Designing a helical minibinder for a DUF2508 protein

The target is a DUF2508 domain-containing protein from Clostridiaceae, and the sequence here may be just one domain of it.

Target sequence: MDRRLILDVVFEKIQYTNEQKEIMYAIEDAKEEWDSANSMFQLVKDPQLIDYAIHKENAAKSKYLFYLAKAKELGICMNLGYTIEKG

The site is mostly helical, mixing aromatic and aliphatic patches with polar and charged side chains. A 91-residue minibinder meets it chiefly through its first and third helices.

Starting binder: NPLKKFLIDMAKEEIKQIIKAIRRVSKGKGEKIKKSDKEQIKELKKEYSEVEKEAESEEDSFDTVLKFHKKADKVINPLKQILIKVLKENQ

Predicted structure:
């Protein structure tokens, strides 16, 4: 799933500053990096590549948390920022 | 609730894959998993089940997401250390 394309649709409907957009993109990038690293556990047979996947996963998790905290500081509503429409 | 669901799904899969990797690495080297490690894995799985259950009963908010992540890490990080230890044996 291309998480950045979903954000592009949101940004057409809701105004965010450029700084806010960069933070939101970074959060989605971190989610993708996390998912990718986790998928390596399913495919990898080499113990050294498993160690590499662990480090990649930890980095993605740290990036996610860092930018999530930045979003909170800037007042970006993460629980409503992507799903504001009511059907 | 997109934030809570993403984190819970990822933590569950992360724990599953780490434990699976510990078992594969140990079997591939012809070694049994140490008794102390087996006991720790069992306790960590139990702790995670409690963390997940708590998170599922809470509101989907920014603070709940951070709380879940921090508690899940207390399970996940020791599991990663066991995997790293097993990987280093018979290098």
């Amino acid at each position: 799933m291309d998480r950045r394309l979903i954000l592009d649709v949101v940004f057409e409907k809701i105004q965010y500053t450029n700084e806010q957009k960069e933070i939101m993109y970074a959060i989605e990038d971190a989610k993708e990096e996390w998912d990718s690293a986790n998928s390596m556990f399913q495919l990898v047979k080499d113990p050294q590549l498993i160690d590499y996947a662990i480090h990649k996963e930890n980095a993605a998790k740290s990036k996610y948390l860092f930018y999530l905290a930045k979003a909170k500081e800037l007042g970006i509503c993460m629980n409503l920022g992507y799903t504001i429409e009511k059907g | 609730n997109p934030l809570k669901k993403f984190l819970i799904d990822m933590a569950k899969e992360e724990i599953k894959q780490i434990i699976k990797a510990i078992r594969r690495v140990s079997k591939g080297k012809g070694e049994k998993i140490k008794k102390s490690d087996k006991e720790q894995i069992k306790e960590l799985k139990k702790e995670y089940s409690e963390v997940e259950k708590e998170a599922e009963s809470e509101e989907d908010s920014f603070d709940t997401v951070l709380k879940f992540h921090k508690k899940a890490d207390k399970v996940i990080n020791p599991l990663k250390q066991i995997l790293i230890k097993v990987l280093k044996e018979n290098q």

Every structure and binding outcome below comes from computation, not experiment. Mutations are always in the binder, and each design is built on and compared with the reference, the best design so far.

Q: Binder Q17 lies against target F41 and Q42, while D60, in a loop, has no steady partner. What does Q17->L/D60->L do?

A: The pair is predicted to be deleterious, and the start remains the reference. No reliable bound arrangement emerges, so contacts cannot show which leucine is responsible.

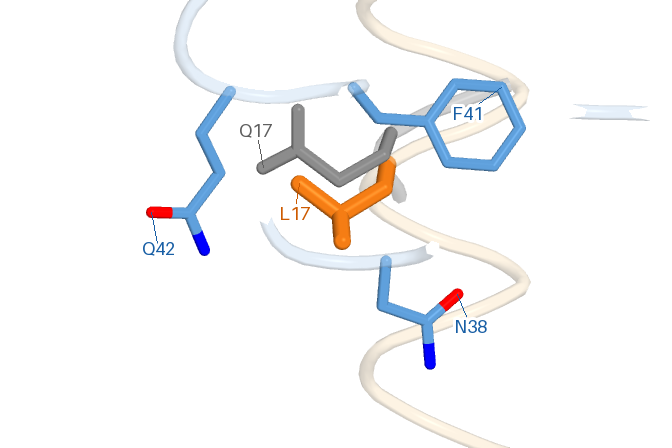
Q17->L near target N38, F41 and Q42, with the old side chain gray, the new one orange and target residues blue. The close-ups each come from a single predicted structure, whose polar contacts are dashed; only those that persist from model to model count as bonds in the text.

Q: Binder E14 forms a salt bridge with target K61 but sits against the like-charged E57, and L87 touches target P47 and D51. How does E14->M/L87->A fare?

A: It ranks higher and becomes the reference. M14 packs against target N38 and E57, and A87 keeps only P47. Relieving the repulsion may outweigh losing the salt bridge, though either mutation could be responsible.

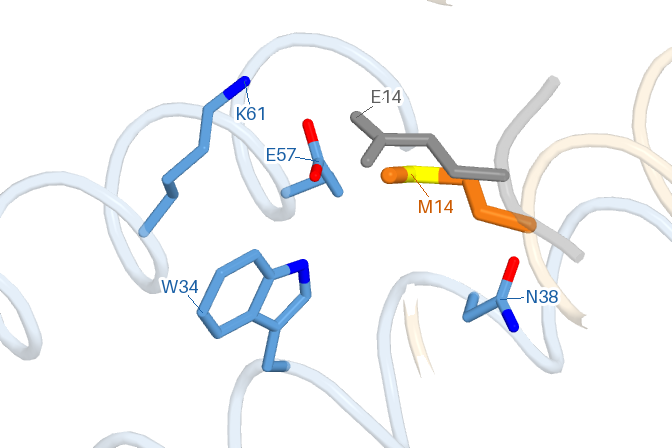
E14->M with target W34, N38, E57 and K61.

Q: Binder M10 rests on target W34, D35 and N38, and E13 grazes target N38 and Q42. What follows from M10->L/E13->Y?

A: Binding is predicted to diminish sharply, and both mutations are dropped. L10 loses target D35, and Y13 lies against N38. Branched leucine may fit less well than flexible methionine, or tyrosine may be too bulky here.

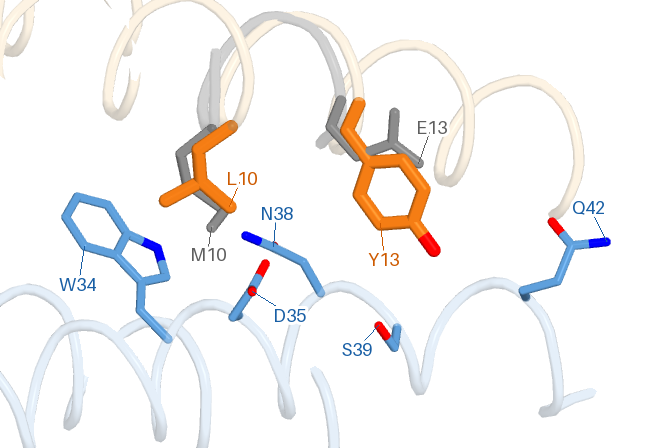
M10->L/E13->Y with target W34, D35, N38, S39 and Q42.

Q: Binder L3 brushes target Y64, L68, C77, L80 and G81. What about L3->Q?

A: This is computed to be unfavorable and is discarded. Q3 hydrogen-bonds to target Y64 and meets L68 and M78, but one bond may not repay placing an amide in largely nonpolar surroundings.

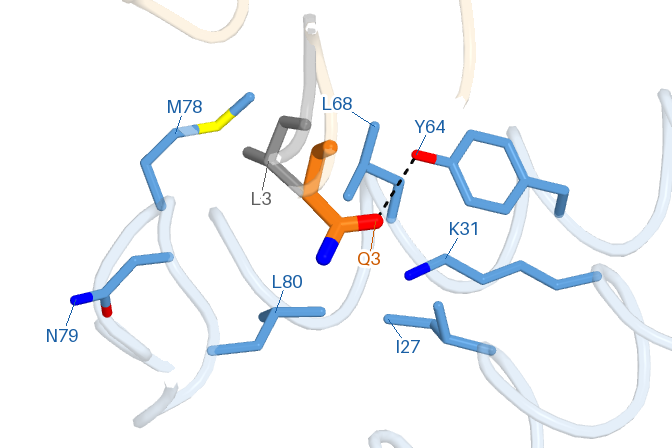
L3->Q with target I27, K31, Y64, L68, M78, N79 and L80.

Q: Binder Q17 hydrogen-bonds to target Q42, and L66 only skims target L65. How does Q17->M/L66->F compare?

A: It is predicted to be neutral, so the reference stands. M17 touches target Q42 without the hydrogen bond, while F66 spreads over L65, L68 and A69. A loss and a gain may cancel.

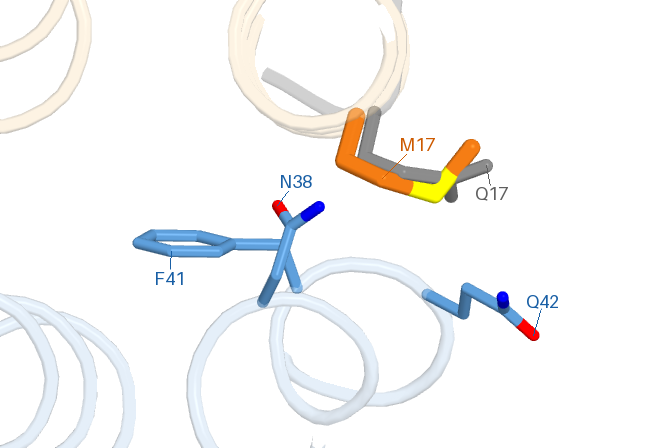
Q17->M with target N38, F41 and Q42.

Q: Binder F6 sits against target K31, W34 and Y64. What happens with F6->K?

A: The mutation is predicted to be harmless but is not adopted. The binder shifts, and K6 forms a salt bridge with target E28, hydrogen-bonds to the R3 backbone and touches I6 and the like-charged K31. These contacts may offset the lost aromatic packing.

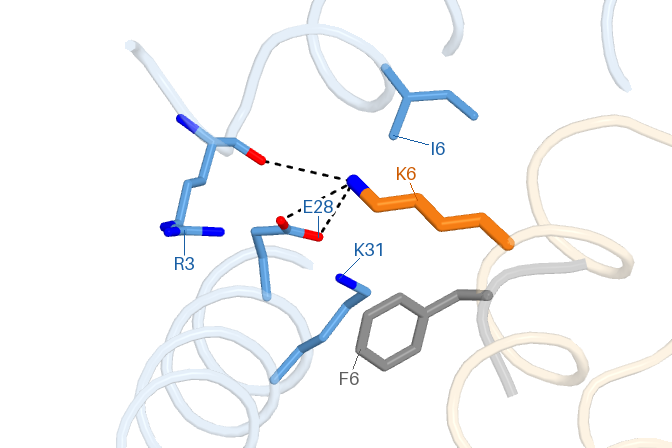
F6->K, the old binder laid onto the new pose, with target R3, I6, E28 and K31.

Q: Binder D60 has no lasting contact, and Q91, the last residue, rests on target P47. Where does D60->V/Q91->K rank?

A: It ranks lower and is set aside. V60 finds no partner either, K91 hardly reaches target P47, and binder F6 loses target Y64. These small changes do not clearly explain the result.

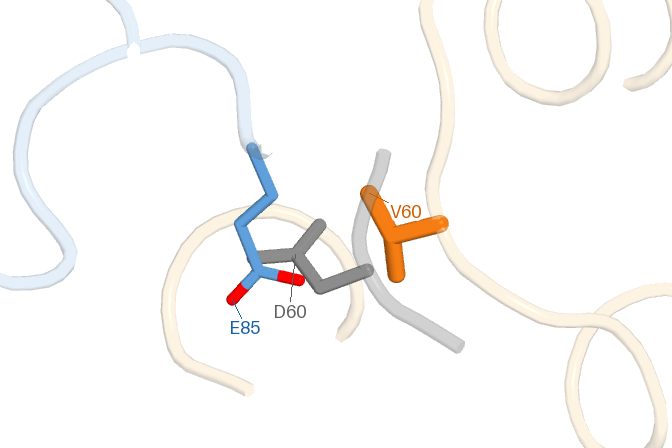
D60->V with target E85.

Q: Binder M14 packs against target N38 and E57, and A87 against target P47. What does M14->A/A87->D bring?

A: The pair is predicted to be harmful and is not kept. A14 scarcely reaches target N38 and E57, while D87 lies on P47 and I50. Lost packing and a charge on a nonpolar patch are both plausible costs.

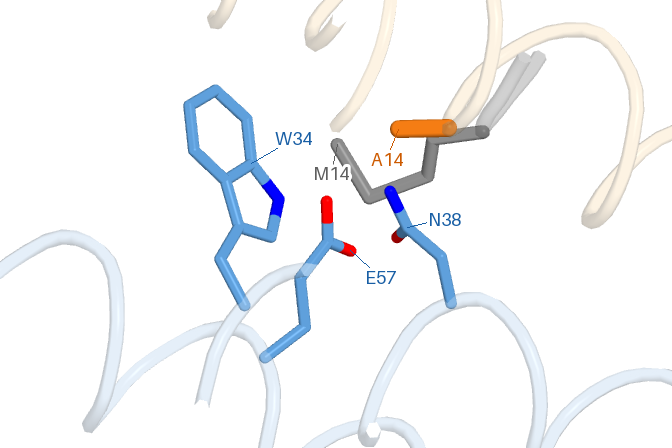
M14->A with target W34, N38 and E57.

Q: Binder F6 contacts target K31, W34 and Y64, and I18 just reaches target F41. How does F6->Y/I18->V do?

A: It is computed to be unfavorable, leaving the reference unchanged. Y6 retains all three partners and hydrogen-bonds to the target K31 backbone, while the shorter V18 loses F41. Either change could carry the cost.

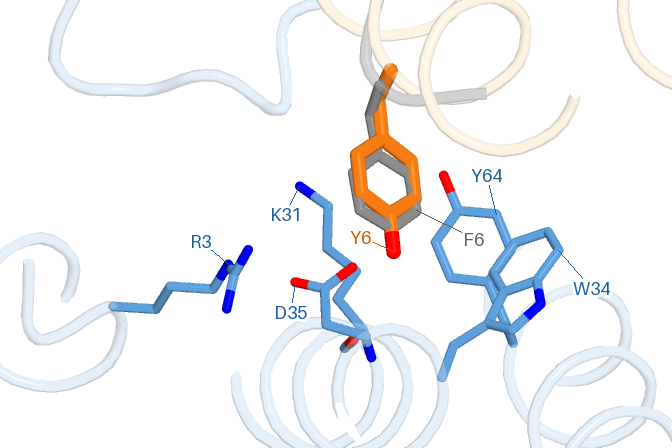
F6->Y with target R3, K31, W34, D35 and Y64.

Q: What if F6->Y is made alone, at that same contact with target K31, W34 and Y64?

A: This ranks lower too, so F6 stays. Here Y6 touches target K31 and hydrogen-bonds to D35, losing W34 and Y64. The hydroxyl finds different partners in the two tyrosine designs, and neither bond seems to pay for accommodating it.

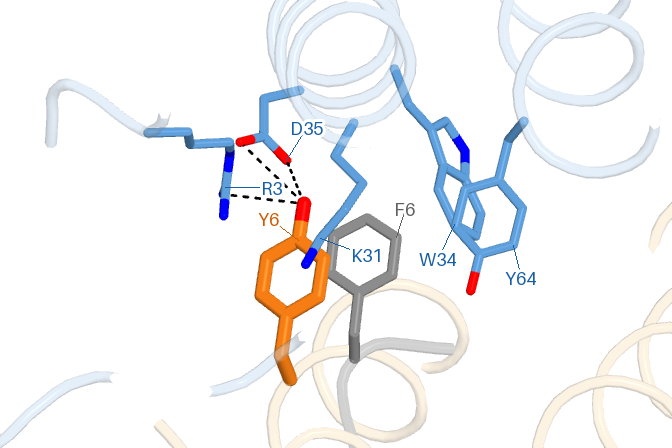
F6->Y alone, with target R3, K31, W34, D35 and Y64.

Q: Binder K80 lies on target I54, forms a salt bridge with E57 and hydrogen-bonds to N58, though the like-charged K61 is near. What is the effect of K80->M?

A: The mutation is predicted to diminish binding and is dropped. M80 keeps only target I54, suggesting that the lysine's polar bonds are worth more than the nearby repulsion costs.

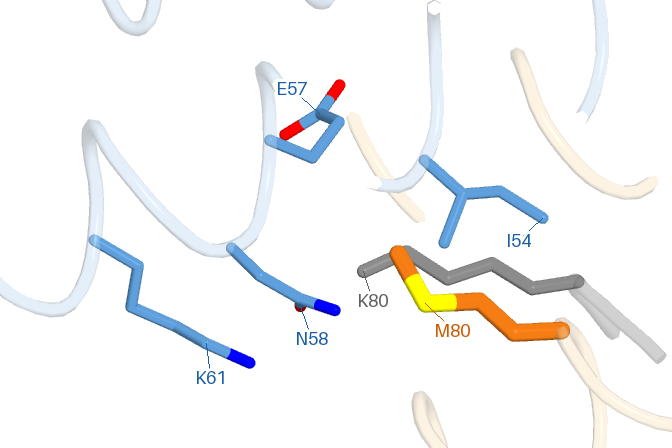
K80->M with target I54, E57, N58 and K61.

Q: Binder Q17 hydrogen-bonds to target Q42, and I84 touches target D51 and I54. How does Q17->N/I84->L turn out?

A: It is predicted to be beneficial and becomes the reference. N17 hydrogen-bonds to target N38 while still touching Q42, and L84 moves onto P47 and I50. The shorter amide and the more nonpolar neighbors for leucine may both help, but their effects are not separated.

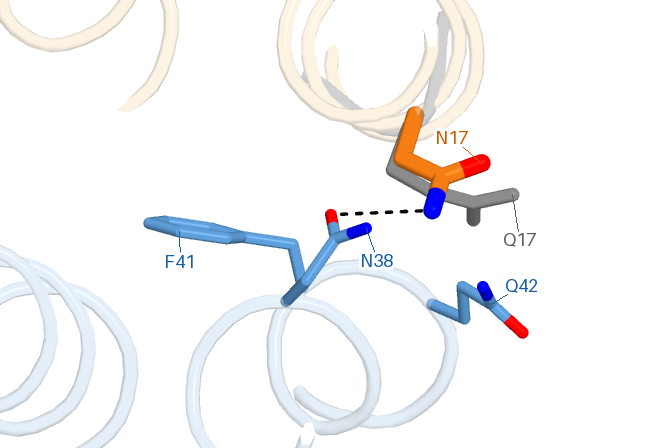
Q17->N with target N38, F41 and Q42.

Q: Binder P2 meets target G81, and L7 lies on target W34 and Y64. What comes of P2->K/L7->V?

A: The pair is predicted to be neutral and is not carried forward. K2 grazes target G81, and V7 keeps only Y64. Binder L3 now packs against target L68, perhaps compensating.

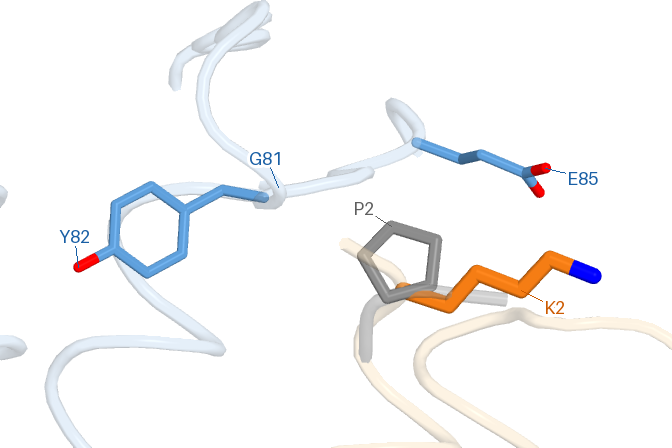
P2->K with target G81, Y82 and E85.

Q: Binder E13 makes only glancing contact with target N38. What does E13->S do?

A: Serine is predicted to boost binding, giving a new reference. S13 hydrogen-bonds to target N38, and binder R24 gains a bond to the target Q42 backbone. A small hydroxyl seems to suit this amide better than a long, charged side chain.

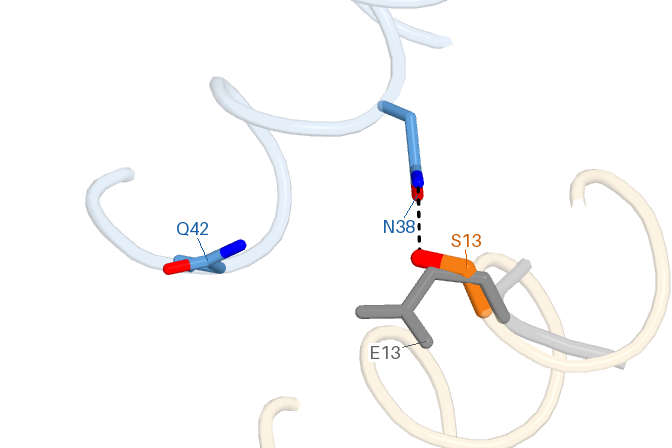
E13->S with target N38 and Q42.

Q: Binder M14 now lies across target W34, N38 and E57. How does M14->H compare?

A: It is predicted to be deleterious, so M14 remains. H14 hydrogen-bonds to target E57 and touches N38 and F41, but loses W34. A flexible nonpolar chain probably fills this space better than a polar ring.

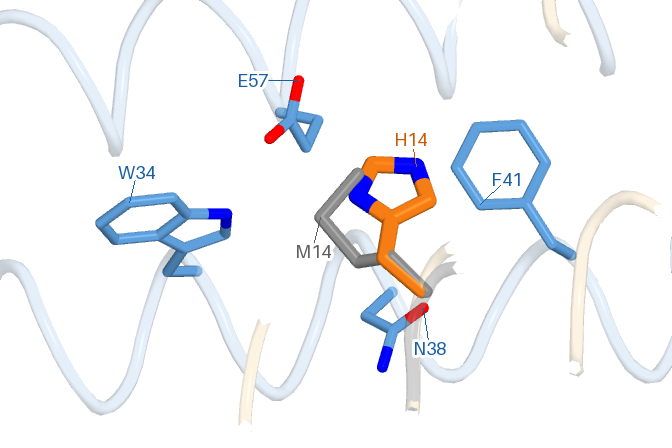
M14->H with target W34, N38, F41 and E57.

Q: Binder N17 hydrogen-bonds to target N38 and touches Q42, and K88 rests on target P47. What about N17->D/K88->L?

A: This design ranks lower and is not kept. Both new residues retain the old contacts, although binder R24 loses its bond to the target Q42 backbone. The added negative charge may matter, but the cause is unclear.

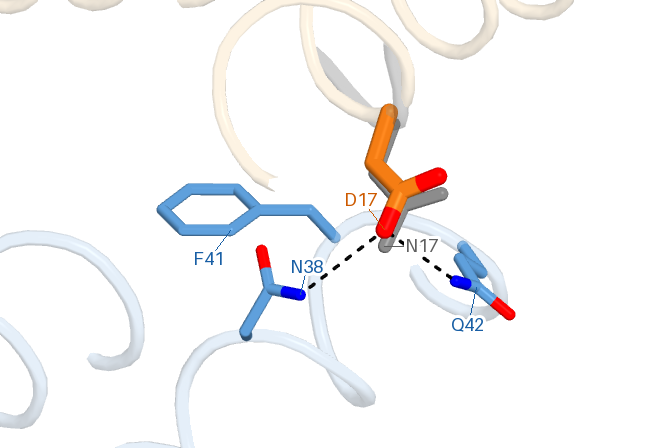
N17->D with target N38, F41 and Q42.

The best design overall carries E13->S/E14->M/Q17->N/I84->L/L87->A. It ranks far higher than the start, and its interface is predicted with confidence.

Final binder: NPLKKFLIDMAKSMIKNIIKAIRRVSKGKGEKIKKSDKEQIKELKKEYSEVEKEAESEEDSFDTVLKFHKKADKVINPLKQILLKVAKENQ

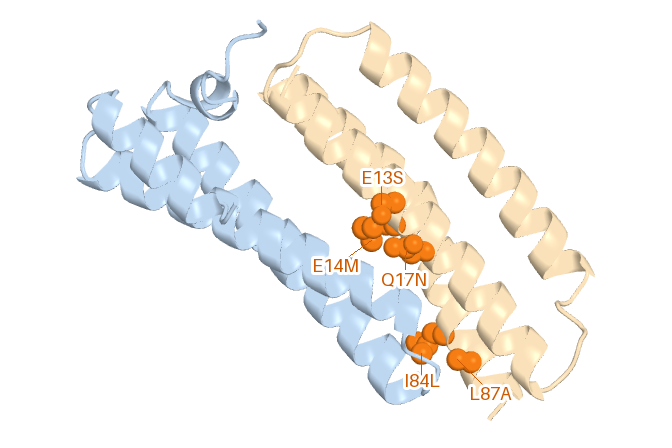
The whole final complex, target pale blue and binder pale orange, with side chains that differ from the start as orange spheres.

On the binder's first helix, the predictions favor nonpolar F6, L7, M10 and M14 around target W34, although positions 6 and 7 tolerate some change. Beside them, they favor small, uncharged polar side chains, S13 and N17, bonded to target N38. Binder R24 anchors to the target backbone at F41, Q42 and V44, a role no mutation tests directly.

On the third helix, they favor lysine at 80, paired with target E57 and N58, and the nonpolar L84 and A87 by target P47, each introduced alongside another mutation. Binder F62 and L83 add packing, while D63 and D73 pair with target K72 and K61, all untested.

The predictions argue against glutamine at binder position 3, tyrosine at 6, histidine at 14 and methionine at 80. Leucine at 10, tyrosine at 13, alanine at 14 and aspartate at 17 or 87 are suspect, but appear only in pairs. Trading nonpolar packing for a new hydrogen bond is repeatedly computed to be unfavorable on this target.